# A minibinder for ATP synthase subunit delta

The starting design is a 74-residue minibinder that lays its first helix across a mostly helical patch of ATP synthase subunit delta from Erysipelotrichaceae.

Target sequence: MVDKSLPFAQALLSIGQESGQEDAFLENLVTVKEVFKENPQLASVMNHPAISNAEKEKMLLEIFNNDFNGSFVDFLKVVCRHSMAGSLPSIADDYSQLLDESRHIQTVKVTTAAPLDEMQKQKLAVVLEQKLGGKVKLQCSIDEKLIAGMRIQTEDSVMDATYLGQLNKMKEQLSRS

Starting design: SKFQLRVYNILIEAYEKLIAKTLAMDENAPGDSDDEKRRKRRLKPRLLKEFGELLAESKAARKAFLEEERRRNN

Co-folded model of the target and the binder:
Amino acid sequence: MVDKSLPFAQALLSIGQESGQEDAFLENLVTVKEVFKENPQLASVMNHPAISNAEKEKMLLEIFNNDFNGSFVDFLKVVCRHSMAGSLPSIADDYSQLLDESRHIQTVKVTTAAPLDEMQKQKLAVVLEQKLGGKVKLQCSIDEKLIAGMRIQTEDSVMDATYLGQLNKMKEQLSRS
Amino acid sequence: SKFQLRVYNILIEAYEKLIAKTLAMDENAPGDSDDEKRRKRRLKPRLLKEFGELLAESKAARKAFLEEERRRNN
């Protein structure tokens, strides 16, 4: 399936990197995504065929124009003019992923039977960074049905037993502190 | 959020515009086939009901939001 949001995310990241605005653009995209999530009818309106692209542009600018970076506002206009206003949450997700990739940050999904506290997350991140050879971002979730201690998923693999050994060593260190 | 009132105002404007466009739909337009005329006759009242209900919902949500903000500010 062709991801129509990806070119818009790529374009925005390129502009952000040239101007040092890549984090400001991320903040603006996250805010737009949150507003769409909180207001499902707004997302429906942005996808509605009876509303013109110019009307959608006016609506988004009325909501966001005075609170956002001027270059990001120009980007919103481009998105609307290409009939992609309803895809702004997808554009935000693609942008976040592209930004992480440009910074060599790997997202690692960690599923556990019970919540990890912040110290456990920090220790796990250190172990994973050593094993993977780069920075990581943990995406933690809970599955109470999980029988083996934790499930660790990278883009390329699933790691259960090997990381349990490193986690147990870390737990011993926490018990002595 | 700080955007919420603006969102309600935009939704209300959007549904008012959609209702106006639906009212302007010509169920007997010259050049339309009999099938298109029948489709419009079924569609127009359904859209008016749907958009009317959504407009009323959005206005009620805005009113409730403004009343809650008044209570928080007093």

All structures and outcomes here come from computational prediction, and no binding has been measured.

Along the binder's helix 1, Phe3, Val7, Ile10, Leu11, Ala14, Tyr15 and Leu18 cover a largely nonpolar strip that includes the target's Val35, Leu42, Val45, Ile51, Met59, Ile63 and Phe64. Polar contacts line the edges, reaching the target's Asn39, Gln41, Glu55 and Asp67. From helix 2, the binder's Glu57 and Ser58 hydrogen-bond to target Gln41.

Each candidate makes one replacement in the reference, meaning the best binder design so far.

## 1. Glutamine 4 to arginine

The binder's Gln4, early in helix 1, hydrogen-bonds to target Asn39. The takeaway for arginine is that predicted binding deteriorates, so glutamine stays. The candidate cannot be placed reliably on the target. Arginine may be too long to reproduce the hydrogen bond.

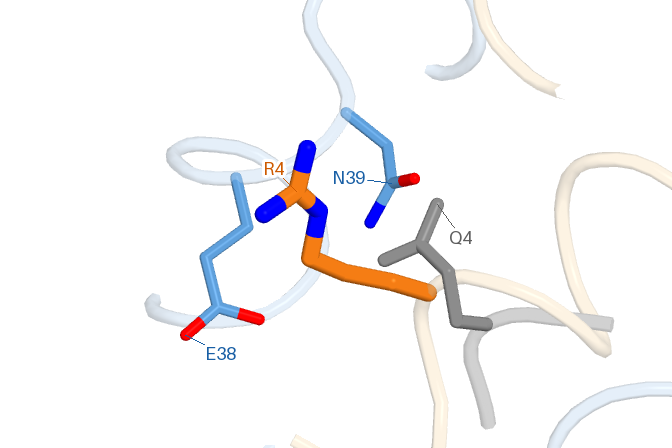
Glutamine 4 (gray) to arginine (orange), with target Glu38 and Asn39 in blue. The close-ups each come from a single predicted structure, whose polar contacts are dashed; the description keeps to bonds found in a majority of the models.

## 2. Arginine 6 to histidine

Arg6 in helix 1 rests against target Ile63, hydrogen-bonds to its backbone and forms a salt bridge with target Asp67. Histidine's computed effect on binding is unfavorable, and arginine remains. No dependable bound arrangement emerges. Shorter and mostly neutral, histidine probably cannot supply the same reach and charge.

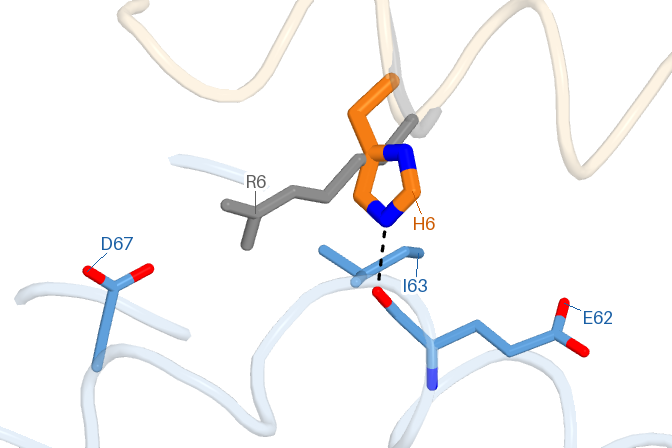
Arginine 6 to histidine, with target Glu62, Ile63 and Asp67.

## 3. Phenylalanine 51 to tyrosine

The binder's Phe51, in helix 2, only grazes target His48. With tyrosine in place, the target is predicted to be engaged far better, and this candidate becomes the reference. Tyr51 hydrogen-bonds to that histidine, while the binder's Tyr15 stops packing against target Gln41. The added hydroxyl likely turns a glancing contact into a specific anchor.

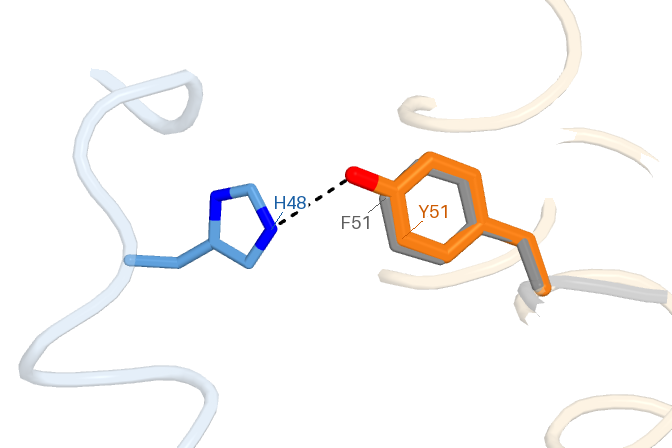
Phenylalanine 51 to tyrosine, beside target His48.

## 4. Leucine 18 to aspartate

Leu18 in helix 1 lies against the target's loop residues His48, Ala50 and Ile51. The aspartate variant is modelled as a worse binder than the reference and is set aside. Asp18 makes no lasting contact, and the binder sits differently. A short, charged side chain is probably costly to bury against this loop.

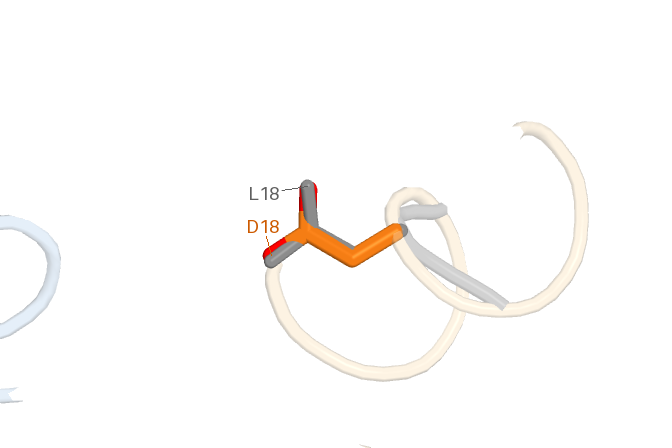
Leucine 18 to aspartate, with the old binder laid onto the new pose.

## 5. Isoleucine 10 to valine

Ile10 in helix 1 packs against target Met59, Glu62 and Ile63. For valine, the upshot is that predicted binding improves, and the replacement is carried forward. Val10 touches the same residues, so the contacts do not explain the gain. A slightly smaller side chain may fit more comfortably.

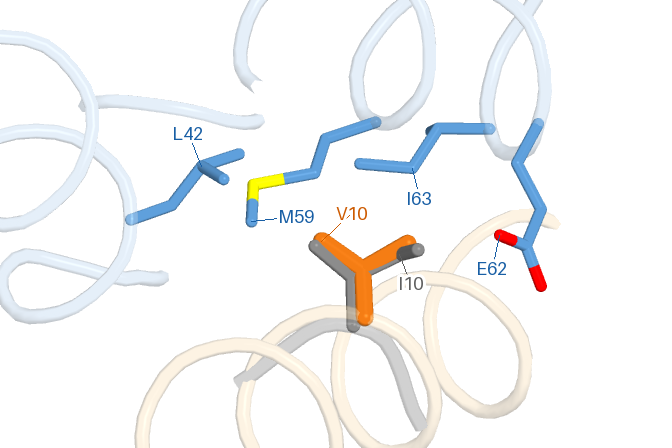
Isoleucine 10 to valine, with target Leu42, Met59, Glu62 and Ile63.

## 6. Tyrosine 51 to methionine

The binder's Tyr51 hydrogen-bonds to target His48. Methionine's expected effect on binding is strongly unfavorable, so tyrosine is kept. Met51 has no persistent contact with the target. Both methionine and phenylalanine lack the hydroxyl, which suggests that the hydrogen bond is what matters here.

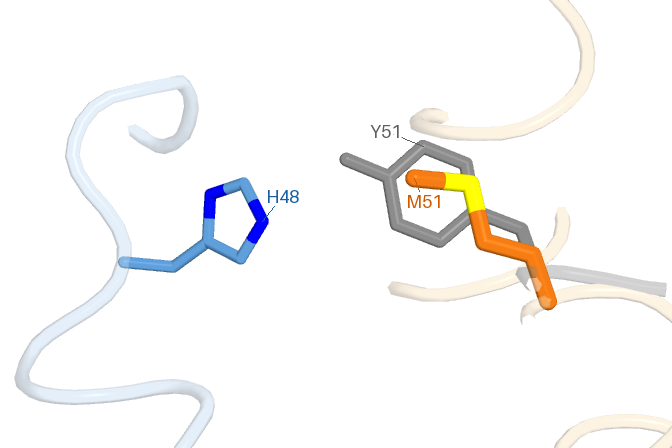
Tyrosine 51 to methionine, beside target His48.

## 7. Tyrosine 15 to histidine

Tyr15 in helix 1 hydrogen-bonds to target Gln41 and leans on target Val45. With histidine there, modelled engagement is far worse, and the reference stands. His15 only brushes those two residues, although the binder's Leu54 now meets target Gln41. The smaller ring probably lacks the reach to do either job.

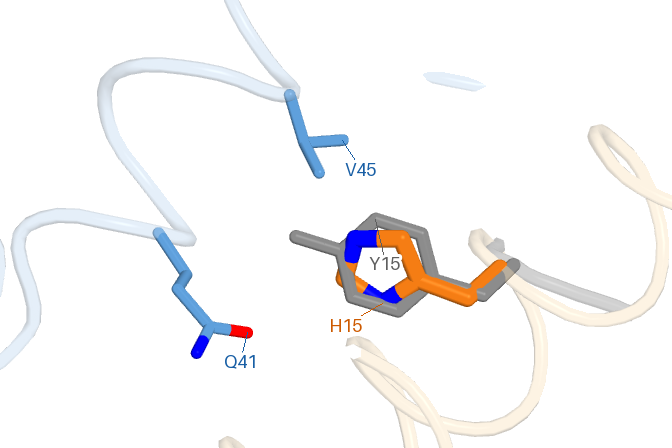
Tyrosine 15 to histidine, with target Gln41 and Val45.

## 8. Phenylalanine 3 to arginine

Phe3, at the start of helix 1, nestles among target Thr31, Val35, Ile63, Phe64 and Asp67. The arginine variant is predicted to be about as good a binder as the reference, which is retained.

Arg3 still packs against target Ile63 and Phe64 and forms a salt bridge with target Asp67, while the binder's Lys2 loses its own bridge to that residue. The binder's Arg6 gains a hydrogen bond to the backbone of target Glu62, and its Val7 leaves target Leu42. These gains and losses plausibly cancel.

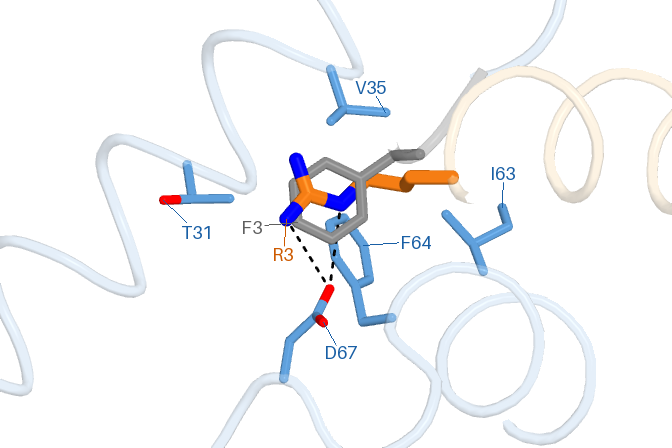
Phenylalanine 3 to arginine, with target Thr31, Val35, Ile63, Phe64 and Asp67.

## 9. Leucine 11 to tryptophan

Leu11, midway along helix 1, sits against target Gln41, Leu42 and Val45. The takeaway for tryptophan is that computed binding deteriorates sharply, so leucine stays. The binder's placement becomes uncertain, possibly because the bulky indole cannot fit against this target helix.

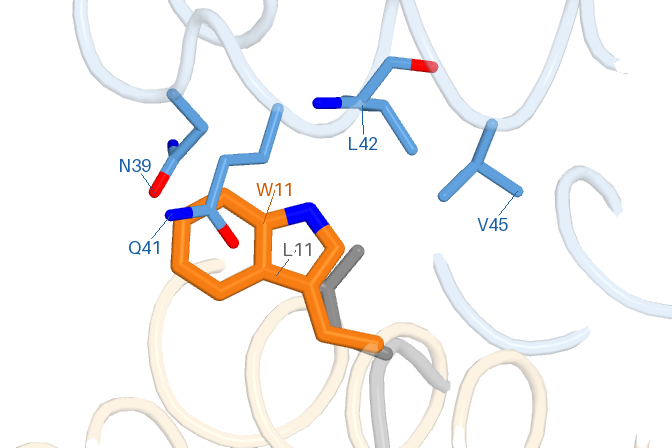
Leucine 11 to tryptophan, with target Asn39, Gln41, Leu42 and Val45.

## 10. Glutamine 4 to isoleucine

The reference's Gln4 still hydrogen-bonds to target Asn39. Isoleucine's predicted effect on binding is very unfavorable, and it is dropped. There is no trustworthy pose to inspect, but an isoleucine side chain cannot hydrogen-bond. Taken with the arginine result, this suggests a preference for a neutral polar group of glutamine's length.

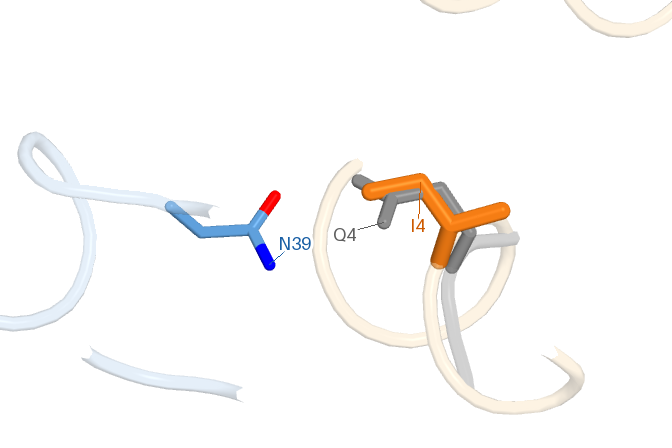
Glutamine 4 to isoleucine, beside target Asn39.

## 11. Lysine 17 to leucine

In the reference, Lys17 of helix 1 lies near another positive charge, target Lys58. With leucine in place, the target is expected to be engaged far better, making this the new reference. Leu17 packs against target Glu55. The binder's Lys21 gains packing against target Ala50, while its Leu11 loses contact with target Val45. Relief of charge repulsion, together with the new packing, is the likely reason.

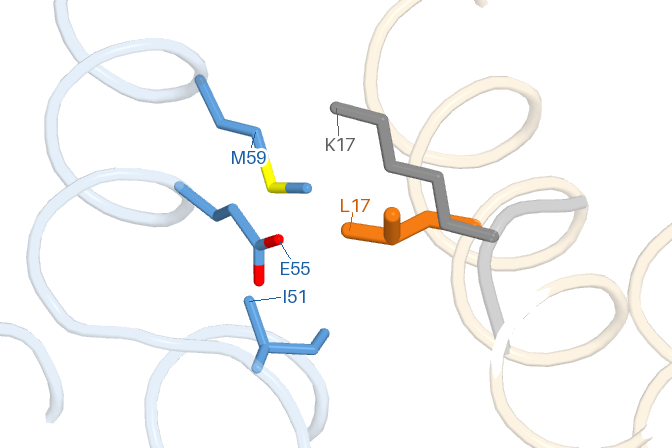
Lysine 17 to leucine, with target Ile51, Glu55 and Met59.

## 12. Leucine 18 to tryptophan

The binder's Leu18 now rests on target His48 and Ile51. The tryptophan variant is computed to be a far worse binder and is not kept. Trp18 retains both contacts and adds target Val45, but the binder's Lys21 no longer packs against target Ala50. The large ring may wedge the helix away from the loop despite touching more residues.

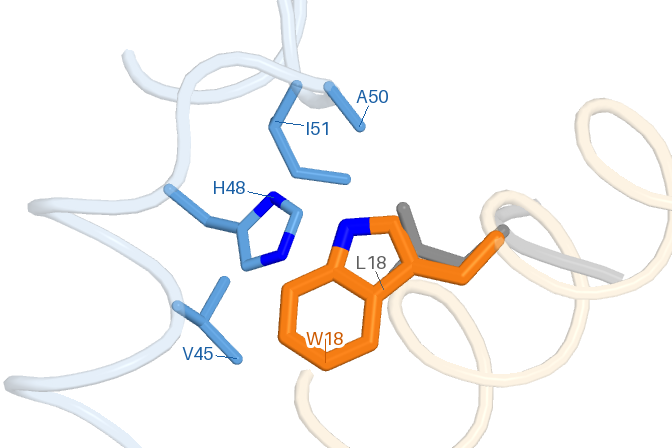
Leucine 18 to tryptophan, with target Val45, His48, Ala50 and Ile51.

## 13. Leucine 11 to valine

The reference's Leu11 contacts target Gln41 and Leu42. For valine, the upshot is that predicted binding holds about steady, and leucine remains. Val11 keeps both contacts. The binder's Leu18 picks up target Ala50 as its Lys21 loses that packing, and its Tyr15 loses the hydrogen bond to target Gln41. This position seems to tolerate shrinking much more readily than enlargement.

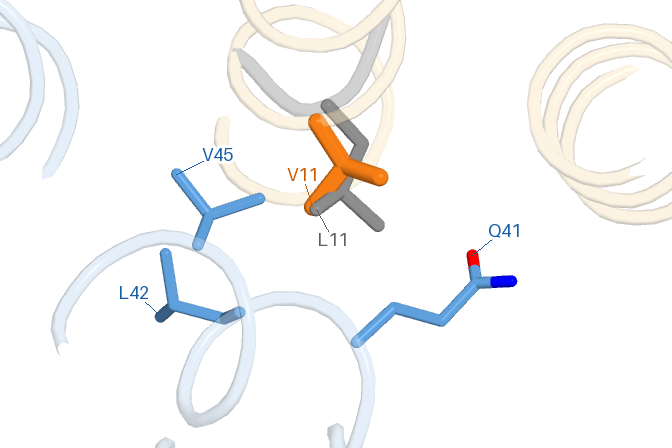
Leucine 11 to valine, with target Gln41, Leu42 and Val45.

## 14. Asparagine 74 to glutamine

Asn74 ends the binder's chain and has no stable contact with the target. Glutamine's modelled effect on binding is essentially null, so the reference is unchanged. Gln74 also finds no lasting partner, as seems reasonable for a conservative replacement outside the interface.

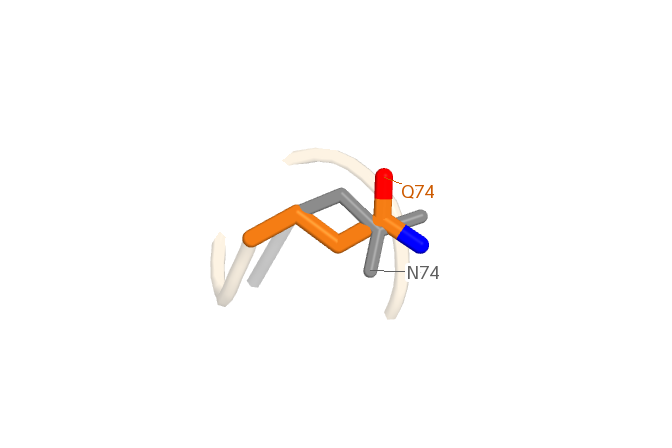
Asparagine 74 to glutamine, with no target residue near enough to draw.

## 15. Serine 58 to threonine

The binder's Ser58, in helix 2, now only skims target Gln41. With threonine in place, predicted engagement is about the same, and serine is retained. Thr58 touches that residue just as lightly, so the extra methyl group probably contributes little.

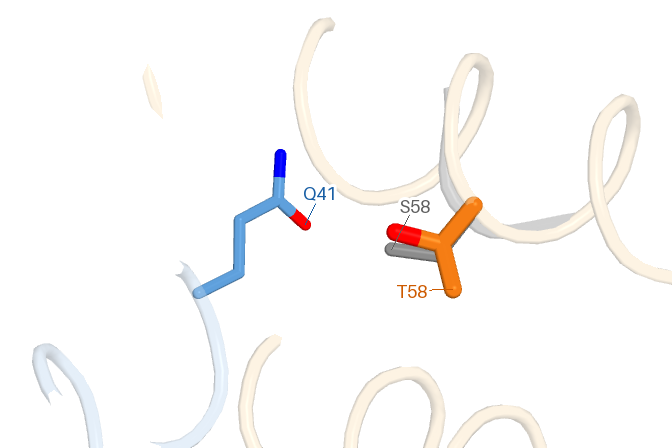
Serine 58 to threonine, beside target Gln41.

## 16. Phenylalanine 3 to tyrosine

The reference's Phe3 packs among target Thr31, Val35, Ile63, Phe64, Asp67 and Phe68. The tyrosine variant is expected to bind about equally well, and phenylalanine stays. Tyr3 keeps all of these contacts except target Phe68. The shared ring likely does the work, with no evident benefit from the hydroxyl.

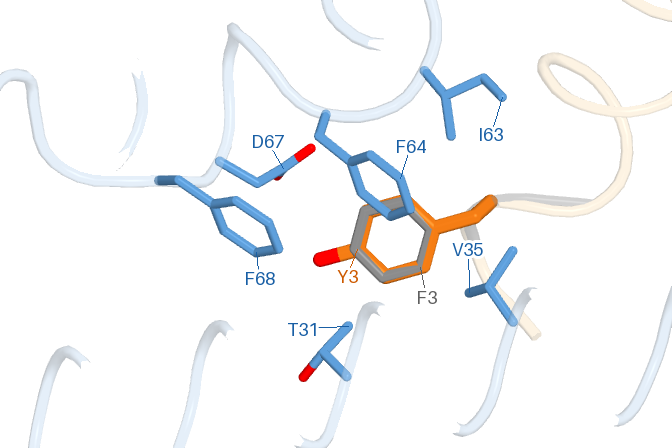
Phenylalanine 3 to tyrosine, with target Thr31, Val35, Ile63, Phe64, Asp67 and Phe68.

## 17. Glutamate 57 to asparagine

Glu57 in helix 2 makes only marginal contact with target Gln41. The takeaway for asparagine is that computed binding holds roughly steady, and the replacement is not adopted. Asn57 has no consistent target contact, suggesting that there is little here to lose.

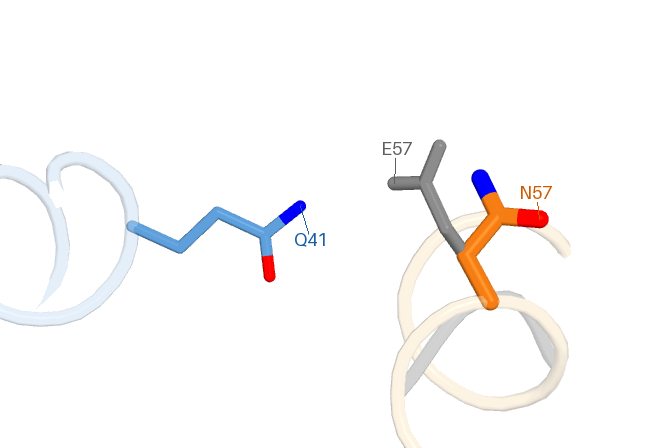
Glutamate 57 to asparagine, beside target Gln41.

## The resulting design and what the target wants

The best design is candidate 11, which combines phenylalanine 51 to tyrosine, isoleucine 10 to valine and lysine 17 to leucine. It is predicted to bind far better than the start, with a confidently modelled interface.

Final design: SKFQLRVYNVLIEAYELLIAKTLAMDENAPGDSDDEKRRKRRLKPRLLKEYGELLAESKAARKAFLEEERRRNN

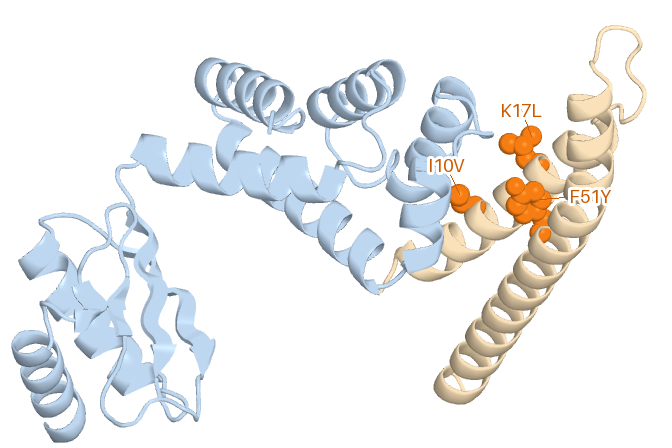
The whole final complex, with the target in pale blue, the binder in pale orange and the side chains that differ from the start as orange spheres.

The predictions favor a binder whose first helix presents moderately sized nonpolar side chains. That means valine at position 10 against target Met59 and Ile63, leucine or valine at 11 against target Leu42, leucine at 17 against target Glu55, and leucine at 18 against target His48 and Ile51.

Around this strip they favor polar groups with suitable reach: the binder's Gln4 for target Asn39, Arg6 for target Asp67 and the Ile63 backbone, Tyr15 for target Gln41, and Tyr51 for target His48. Binder position 3 accepts phenylalanine, tyrosine or arginine, and positions 57, 58 and 74 are indifferent to the replacements tried.

The predictions disfavor tryptophan at binder positions 11 and 18, aspartate at 18, a positive charge at 17 beside target Lys58, and each replacement tried for those four polar anchors.